Editing a nanobody against a bacterial ACT domain-containing protein

The surface that the nanobody covered on this bacterial ACT domain-containing protein consisted mainly of β-strands and an adjoining loop, with aromatic and aliphatic side chains lying among charged ones. All structures and binding effects described here were model predictions, and experiments might show otherwise.

Target sequence: MLLTSSYNMYFYVFFKNNTTGMFSRILNQIERFGFKVKSIEDISAFADKDYVEIYIHVVEDIGIAKKVENKIKKIIDVIDCQFILKIK

Starting nanobody: QVQLQESGGGLVQAGGSLRVSCAASGRTFSIFLFAWFRQAPGKEREFLAAMNSDGDTHYGDSVRGRFTISRDYAKNSVDLQLDGLRPEDTAVYYCAALGLVEYGGNVFVKAYWGQGTQVTVSS

In silico complex, binder last:
Amino acid sequence: MLLTSSYNMYFYVFFKNNTTGMFSRILNQIERFGFKVKSIEDISAFADKDYVEIYIHVVEDIGIAKKVENKIKKIIDVIDCQFILKIK
Amino acid sequence: QVQLQESGGGLVQAGGSLRVSCAASGRTFSIFLFAWFRQAPGKEREFLAAMNSDGDTHYGDSVRGRFTISRDYAKNSVDLQLDGLRPEDTAVYYCAALGLVEYGGNVFVKAYWGQGTQVTVSS
């Protein structure tokens, strides 16, 4: 799609990191829908020690991003997820 | 920018109830999540509750079942109802929000904080 040539794509995820495997569960949802994970960046918008905020840089099909966003939001202890576009 | 202003704090007896409110102003259309935190003297800041972009609510373990986050559309505010209050709930209560901001064509997540409102629970 034309947008993928002009944009980097990210999922922002805000979650409570209180159980082993939270990261793996989030990545599994992204990858099972065909996104390739390029990088992960820890960010500190709220900077709370028990909660984690990350950008997950992905490549591939923007057309299903909302579906994946909604799936990630349903994971226990995930508070929110936002699909974000950044200009290359 | 977004500005957040809390109100509704005060002194209440143990077992009582109090409602704190958060009014947002400025570029509020960019906000995708509201949250409440508290901080007591000598303690780390503690997550209490959040309302996400779909209207779903999430609560910290220590306050689940006692505190309720909600929107008051008439007042254009995000409120936290505090029920069953105990002396250990004494703290400054902070409204917070996450918004999407654009800089140089890039979108970033930014946190906004209110000044806080004091809640004091006497035995």
């Amino acid at each position: 799609m034309l947008l993928t040539s002009s944009y980097n794509m990210y999922f922002y995820v805000f979650f409570k990191n209180n159980t082993t495997g939270m990261f793996s569960r989030i990545l599994n949802q992204i990858e099972r829908f065909g996104f390739k994970v390029k990088s992960i960046e820890d960010i500190s918008a709220f900077a709370d020690k028990d909660y984690v905020e990350i950008y997950i840089h992905v490549v591939e099909d923007i057309g299903i991003a909302k579906k994946v966003e909604n799936k990630i939001k349903k994971i226990i202890d995930v508070i929110d997820c936002q699909f974000i576009l950044k200009i290359k | 920018q977004v500005q957040l202003q809390e109100s509704g704090g005060g002194l209440v007896q143990a077992g009582g109830s109090l409602r704190v409110s958060c009014a947002a102003s400025g570029r509020t259309f960019s906000i995708f999540l509201f949250a409440w935190f508290r901080q007591a003297p000598g303690k780390e800041r503690e997550f209490l509750a959040a309302m996400n972009s779909d209207g779903d609510t999430h609560y910290g373990d220590s306050v689940r079942g006692r505190f309720t986050i909600s929107r008051d559309y008439a007042k254009n505010s995000v409120d936290l109802q505090l029920d069953g209050l105990r002396p250990e709930d004494t703290a400054v209560y902070y409204c917070a929000a996450l918004g999407l901001v654009e800089y140089g064509g890039n979108v970033f997540v930014k946190a906004y904080w209110g000044q806080g409102t004091q809640v004091t629970v006497s035995s």

Residues are numbered sequentially along each chain, without an antibody numbering scheme. At the start, the binder's CDR1 lay against target Y12, F14 and F46, while CDR2 made polar contacts with target K73, I79 and Q82. CDR3 reached from target F46 to the strand bearing I84 and K86, and framework residues also met the target loop around F46. Every edit below was made in the binder.

1. The first candidate, F32->L/L33->F/A50->L, was predicted to be a greatly impaired binder relative to the starting design. Binder F32 had rested on target Y12 and Q82, L33 on target F14, F46 and D80, and A50 had grazed target I79. The candidate could not be placed reliably on the target. Added bulk at 33 and 50 may have crowded the interface, although no edit was isolated.

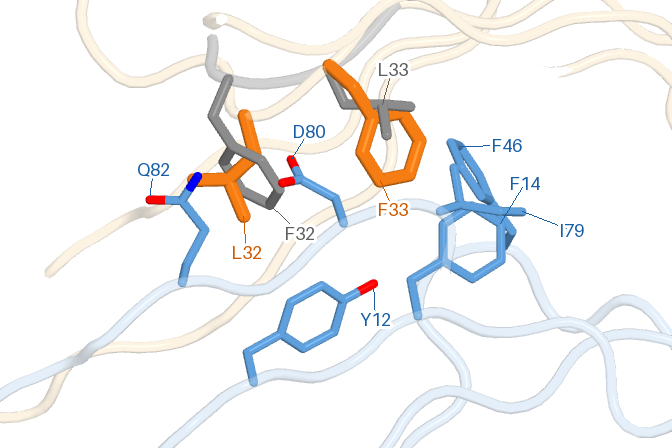
L33->F and F32->L laid onto the earlier pose near target Y12, F14 and F46, with old side chains gray, new ones orange and target residues blue. Dashes in these pictures mark polar contacts in a single prediction; only those that persist from model to model count as bonds in the text.

2. Carrying F32->Y/N106->Q, the binder was expected to attach far less firmly. Y32 kept the phenylalanine's contacts and added target D80. Q106 retained the hydrogen bond to the backbone of target I87, but packed against I87 instead of K86. Binder S53 also lost its hydrogen bond to target K73. These modest shifts did not readily explain so large a decline.

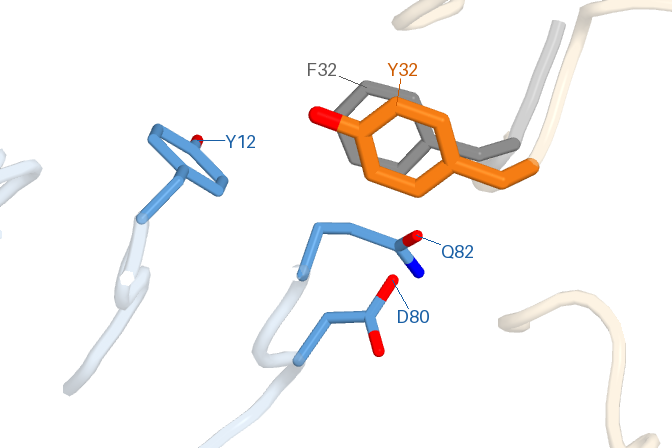
F32->Y beside target Y12, D80 and Q82.

3. The L33->F/H58->T/A97->F candidate seemed, in the model, to bind much less strongly than the best design so far. It had no dependable pose. Binder H58 had packed against target I79 and hydrogen-bonded to its backbone, a reach that threonine might lack. The new phenylalanines, one replacing an alanine that only brushed target F46, may also have been too large.

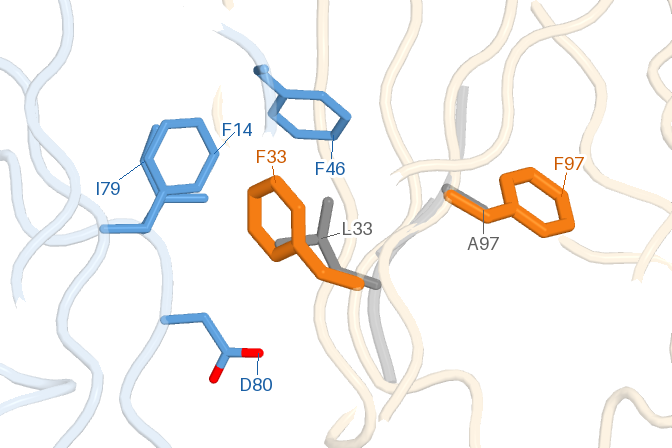
L33->F and A97->F laid onto the earlier pose near target F14, F46, I79 and D80.

4. With A50->P alone, predicted binding suffered severely. The alanine had made only slight contact with target I79, yet its replacement left the binding position uncertain. Proline lacks a backbone NH and restricts the chain, so it probably disturbed the strand leading into CDR2.

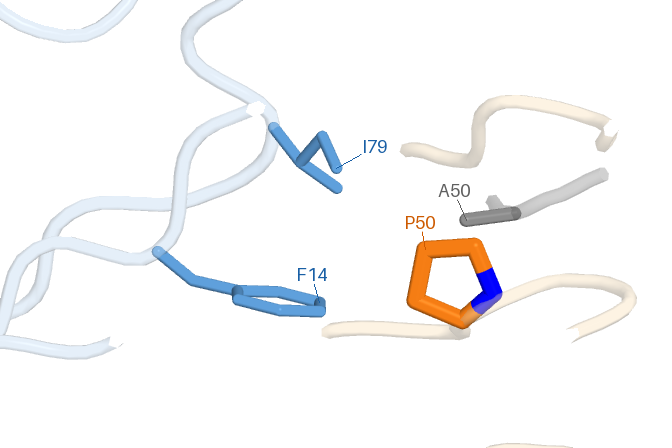
A50->P near target F14 and I79.

5. The effect of N52->F/H58->Y was a much looser modelled hold. Both original residues had hydrogen-bonded to the backbone of target I79, and N52 had also packed against target D80. No reliable complex emerged, perhaps because the larger rings could not reproduce this close polar fit.

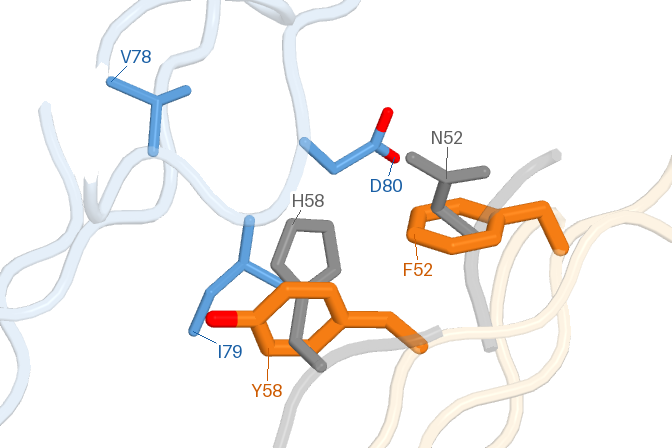
N52->F and H58->Y near target V78, I79 and D80.

6. For D54->V/A96->W/G105->M, the computed verdict was a greatly impaired binder. Valine gave up the aspartate's salt bridge with target K73. W96 reached target F14 as well as F46, and M105 packed on target Y7 and I87, which the glycine had at most skimmed. However, binder L33 and A35 lost contact with target F46. The tryptophan may have displaced them, though the missing charge could have mattered as much.

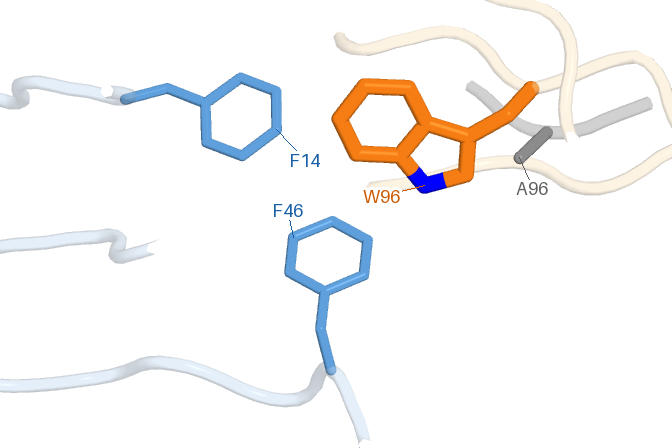
A96->W beside target F14 and F46.

7. Bearing S53->L/F108->G/A111->E, the binder was predicted to attach less firmly. Leucine lost the serine's hydrogen bonds to target K73 and Q82 and found no lasting contact. Position 108 remained marginal to the interface. E111 still packed on target A45 and F46, but brought a charge to a nonpolar spot. Any of these edits could have contributed.

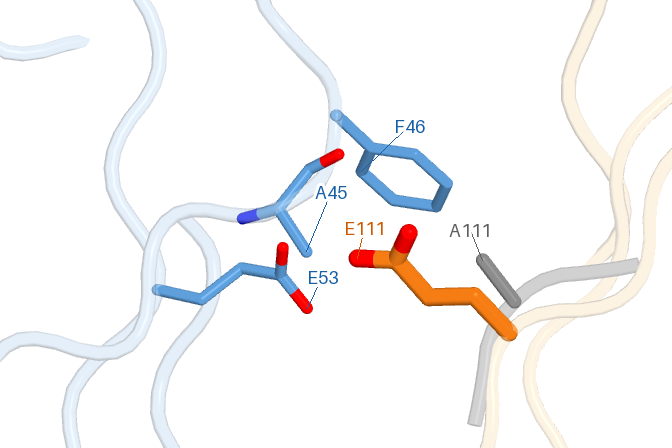
A111->E near target A45, F46 and E53.

8. The V107->T candidate appeared to bind about as strongly as the best design so far in the prediction, and was not kept. Threonine, branched like valine, preserved the packing on target I84. Binder F108 gained contact with target K86, while binder S53 lost its hydrogen bonds to target K73 and Q82 without evident net cost.

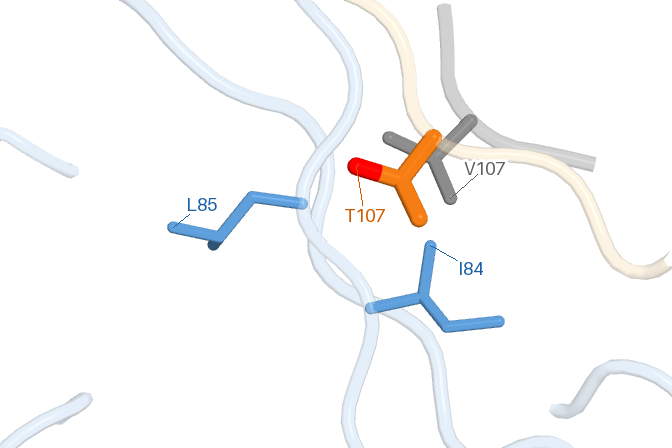
V107->T beside target I84 and L85.

9. As for S53->Y, predicted binding suffered. The tyrosine made no stable contact in place of the serine's bonds to target K73 and Q82. Binder N52 also lost its bond to the backbone of target I79, and binder L33 left target F14, suggesting that the large ring had shifted its neighbours.

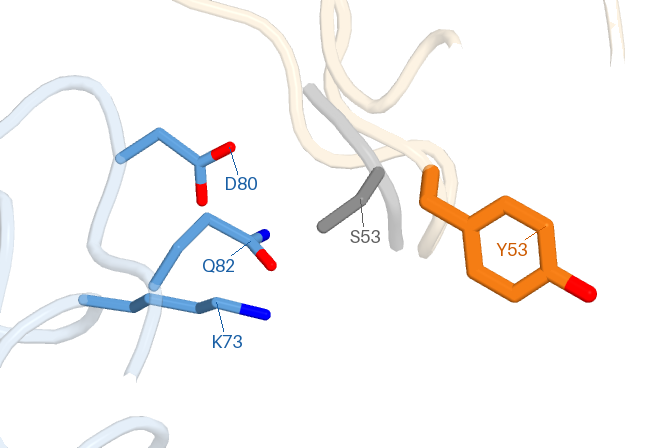
S53->Y near target K73, D80 and Q82.

10. The edit S53->N left the modelled hold neither tighter nor looser, and serine was retained. Asparagine also lost the serine's hydrogen bonds, while binder N52 switched its bond from the backbone of target I79 to target D80. Set beside the leucine and tyrosine candidates, this suggested that a small polar residue at 53 mattered more than those particular bonds.

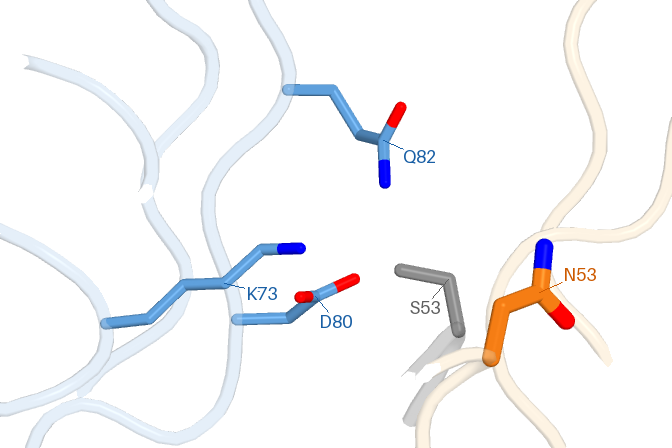
S53->N near target K73, D80 and Q82.

11. The L98->K/F108->Y/A111->S candidate was predicted to be an improved binder, and became the best design so far. L98 had packed on target Y12 and F46, whereas K98 kept F46 and formed a salt bridge with target E53. Lysine plausibly suited the site because its hydrocarbon stem could lie against a ring while its charged tip reached the acid. Y108 and S111 touched the target only lightly, and binder F47 gained contacts with target F14, D48 and I79. The salt bridge was an attractive explanation, but was not tested alone.

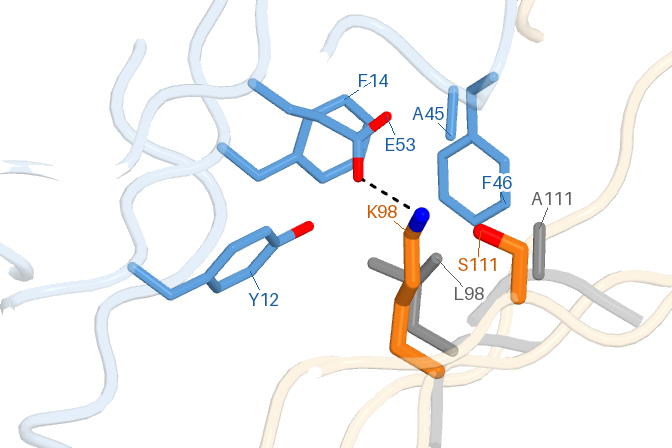
L98->K and A111->S among target Y12, F14, A45, F46 and E53.

12. With L33->K/H58->K added, the binder was expected to attach far less firmly. L33 had lain on target F14, and H58 had packed and hydrogen-bonded at target I79. No trustworthy pose remained, possibly because these lysines placed charges against nonpolar side chains.

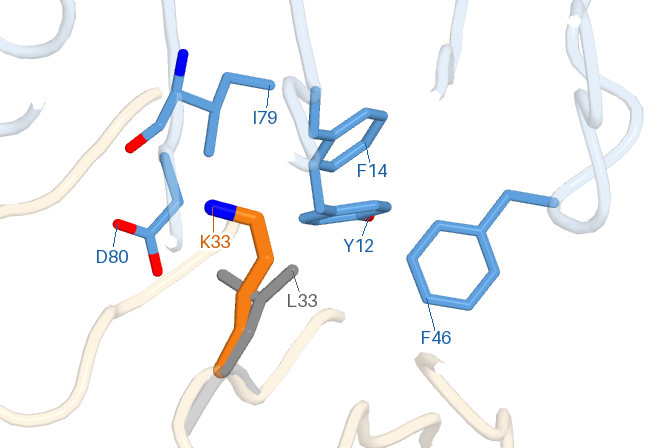
L33->K laid onto the earlier pose near target Y12, F14, F46, I79 and D80.

13. In the model, G99->A seemed to bind more strongly than the best design so far, and it was carried forward. Neither residue made steady contact with the target. Elsewhere, binder F32 gained packing on target D80 and binder N106 a bond to the backbone of target I87, but binder H58 lost its bond to target I79 and L100 left target I84. The mixed contacts gave no clear explanation, although alanine may have stiffened CDR3 in a useful shape.

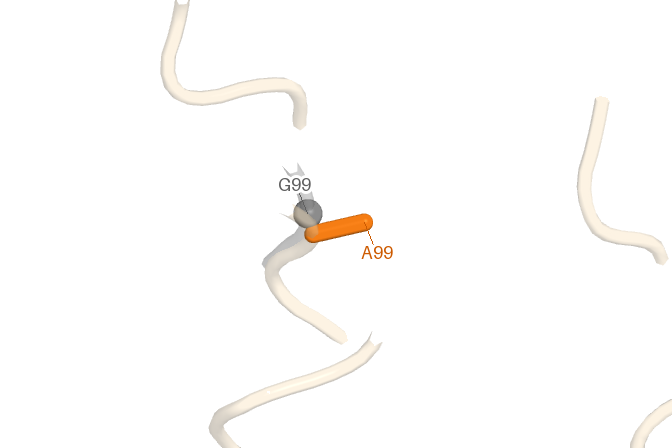
G99->A, with no target residue close enough to be drawn.

14. When V107->T was tried on this new background, predicted binding was essentially unaffected, and valine stayed. Both residues packed on target I84 and made a backbone-to-backbone hydrogen bond with target L85. That bond needed no particular side chain, which may partly explain the tolerance.

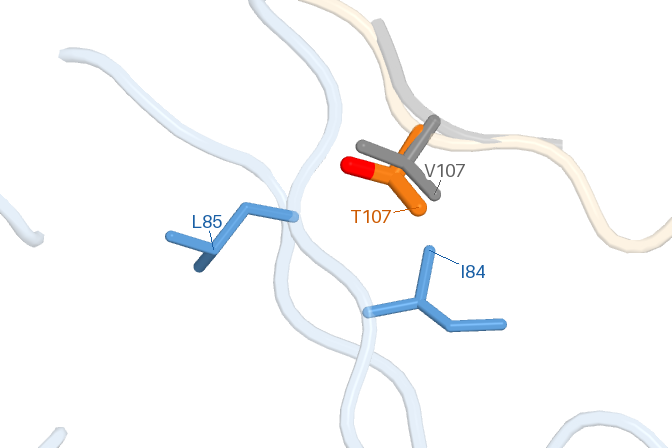
V107->T next to target I84 and L85.

15. The effect of Y108->L/S111->A was a looser computed hold. Binder Y108 had by now settled against target K86, which leucine hardly reached. Serine and alanine at 111 both only skimmed target A45 and F46. Loss of the ring's packing along the lysine was thus the likelier cause, though the edits were not separated.

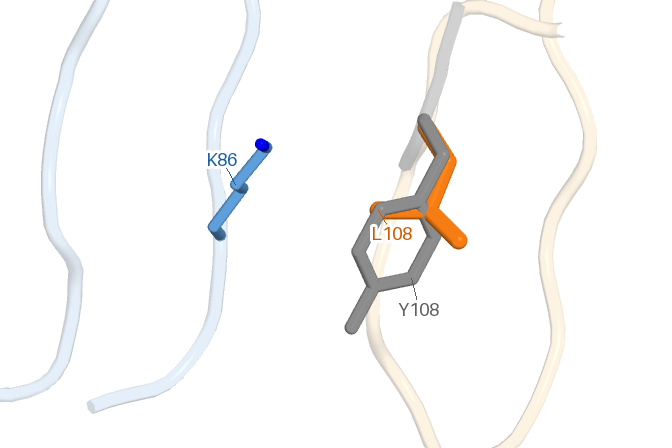
Y108->L beside target K86.

16. The predicted verdict on F32->Y/L33->Y was a greatly impaired binder. Y32 gained a hydrogen bond to target D80 but left target Y12, and Y33 kept target F14 while losing F46 and D80. Binder N52 and S53 also lost hydrogen bonds to target I79 and D80, respectively. The larger CDR1 side chains may have disrupted both the aromatic packing and the neighbouring CDR2 contacts.

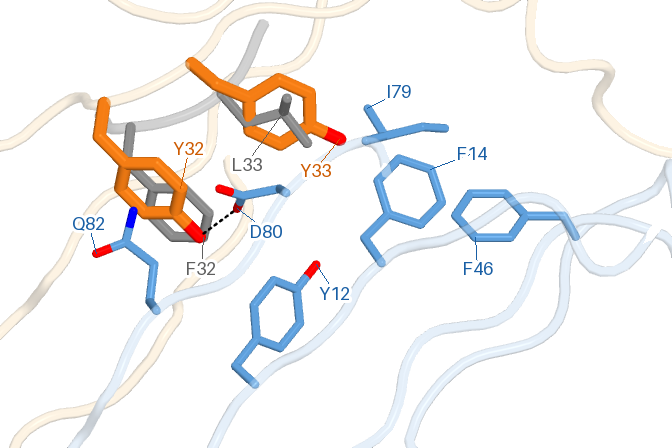
L33->Y and F32->Y among target Y12, F14, F46, D80 and Q82.

17. Carrying N106->S/V109->I, the binder was predicted to attach more firmly, and both edits were kept. S106 preserved the packing on target K86 and the bond to the backbone of target I87. V109 had contacted target Y12 and Y55, including a backbone hydrogen bond to Y55, whereas I109 packed on Y12 and I84. Its extra carbon may have filled this hydrophobic space better, though the serine could also have contributed.

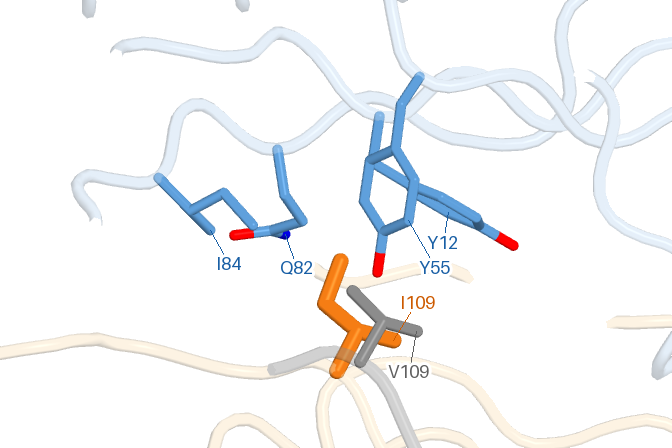
V109->I among target Y12, Y55, Q82 and I84.

This last candidate was the best overall. It carried L98->K/G99->A/N106->S/F108->Y/V109->I/A111->S, had a confidently modelled interface, and was predicted to bind far better than the starting design.

Final nanobody: QVQLQESGGGLVQAGGSLRVSCAASGRTFSIFLFAWFRQAPGKEREFLAAMNSDGDTHYGDSVRGRFTISRDYAKNSVDLQLDGLRPEDTAVYYCAAKALVEYGGSVYIKSYWGQGTQVTVSS

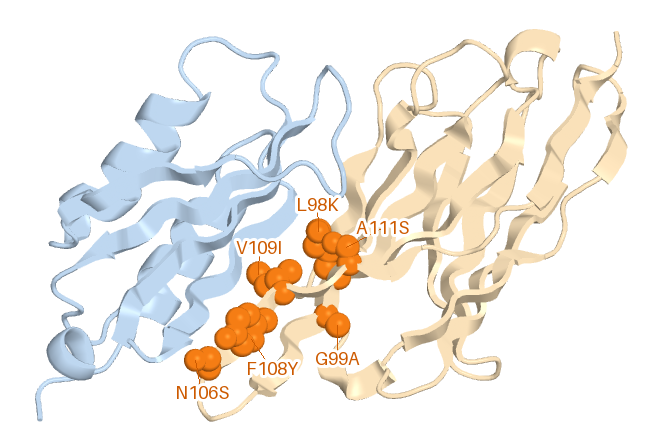
The final complex, with the target pale blue, the binder pale orange and side chains that differ from the start as orange spheres.

Taken together, the predictions favored keeping CDR1 and CDR2 intact and refining CDR3. Target F46 was enclosed by binder L33, F37, A96, K98 and W113, while binder F32 lay on target Y12 and binder F47 on target F14. The polar side of the interface was served by binder N52 and H58 at target I79, a small polar residue at binder 53, and binder D54 and D61 opposite target K73 and K16.

Within CDR3, the favored combination had lysine at 98 to reach target E53, alanine at 99, and serine at 106 by the target I87 backbone. It also had valine or threonine at 107 against target I84, an aromatic ring at 108 along target K86, and isoleucine at 109 between target Y12 and I84.

The predictions argued against proline at binder 50 and tyrosine at 53. They also disfavored every candidate that replaced binder F32, L33 or H58, or put large rings at 52, 96 or 97, although those edits were only ever tested in combination.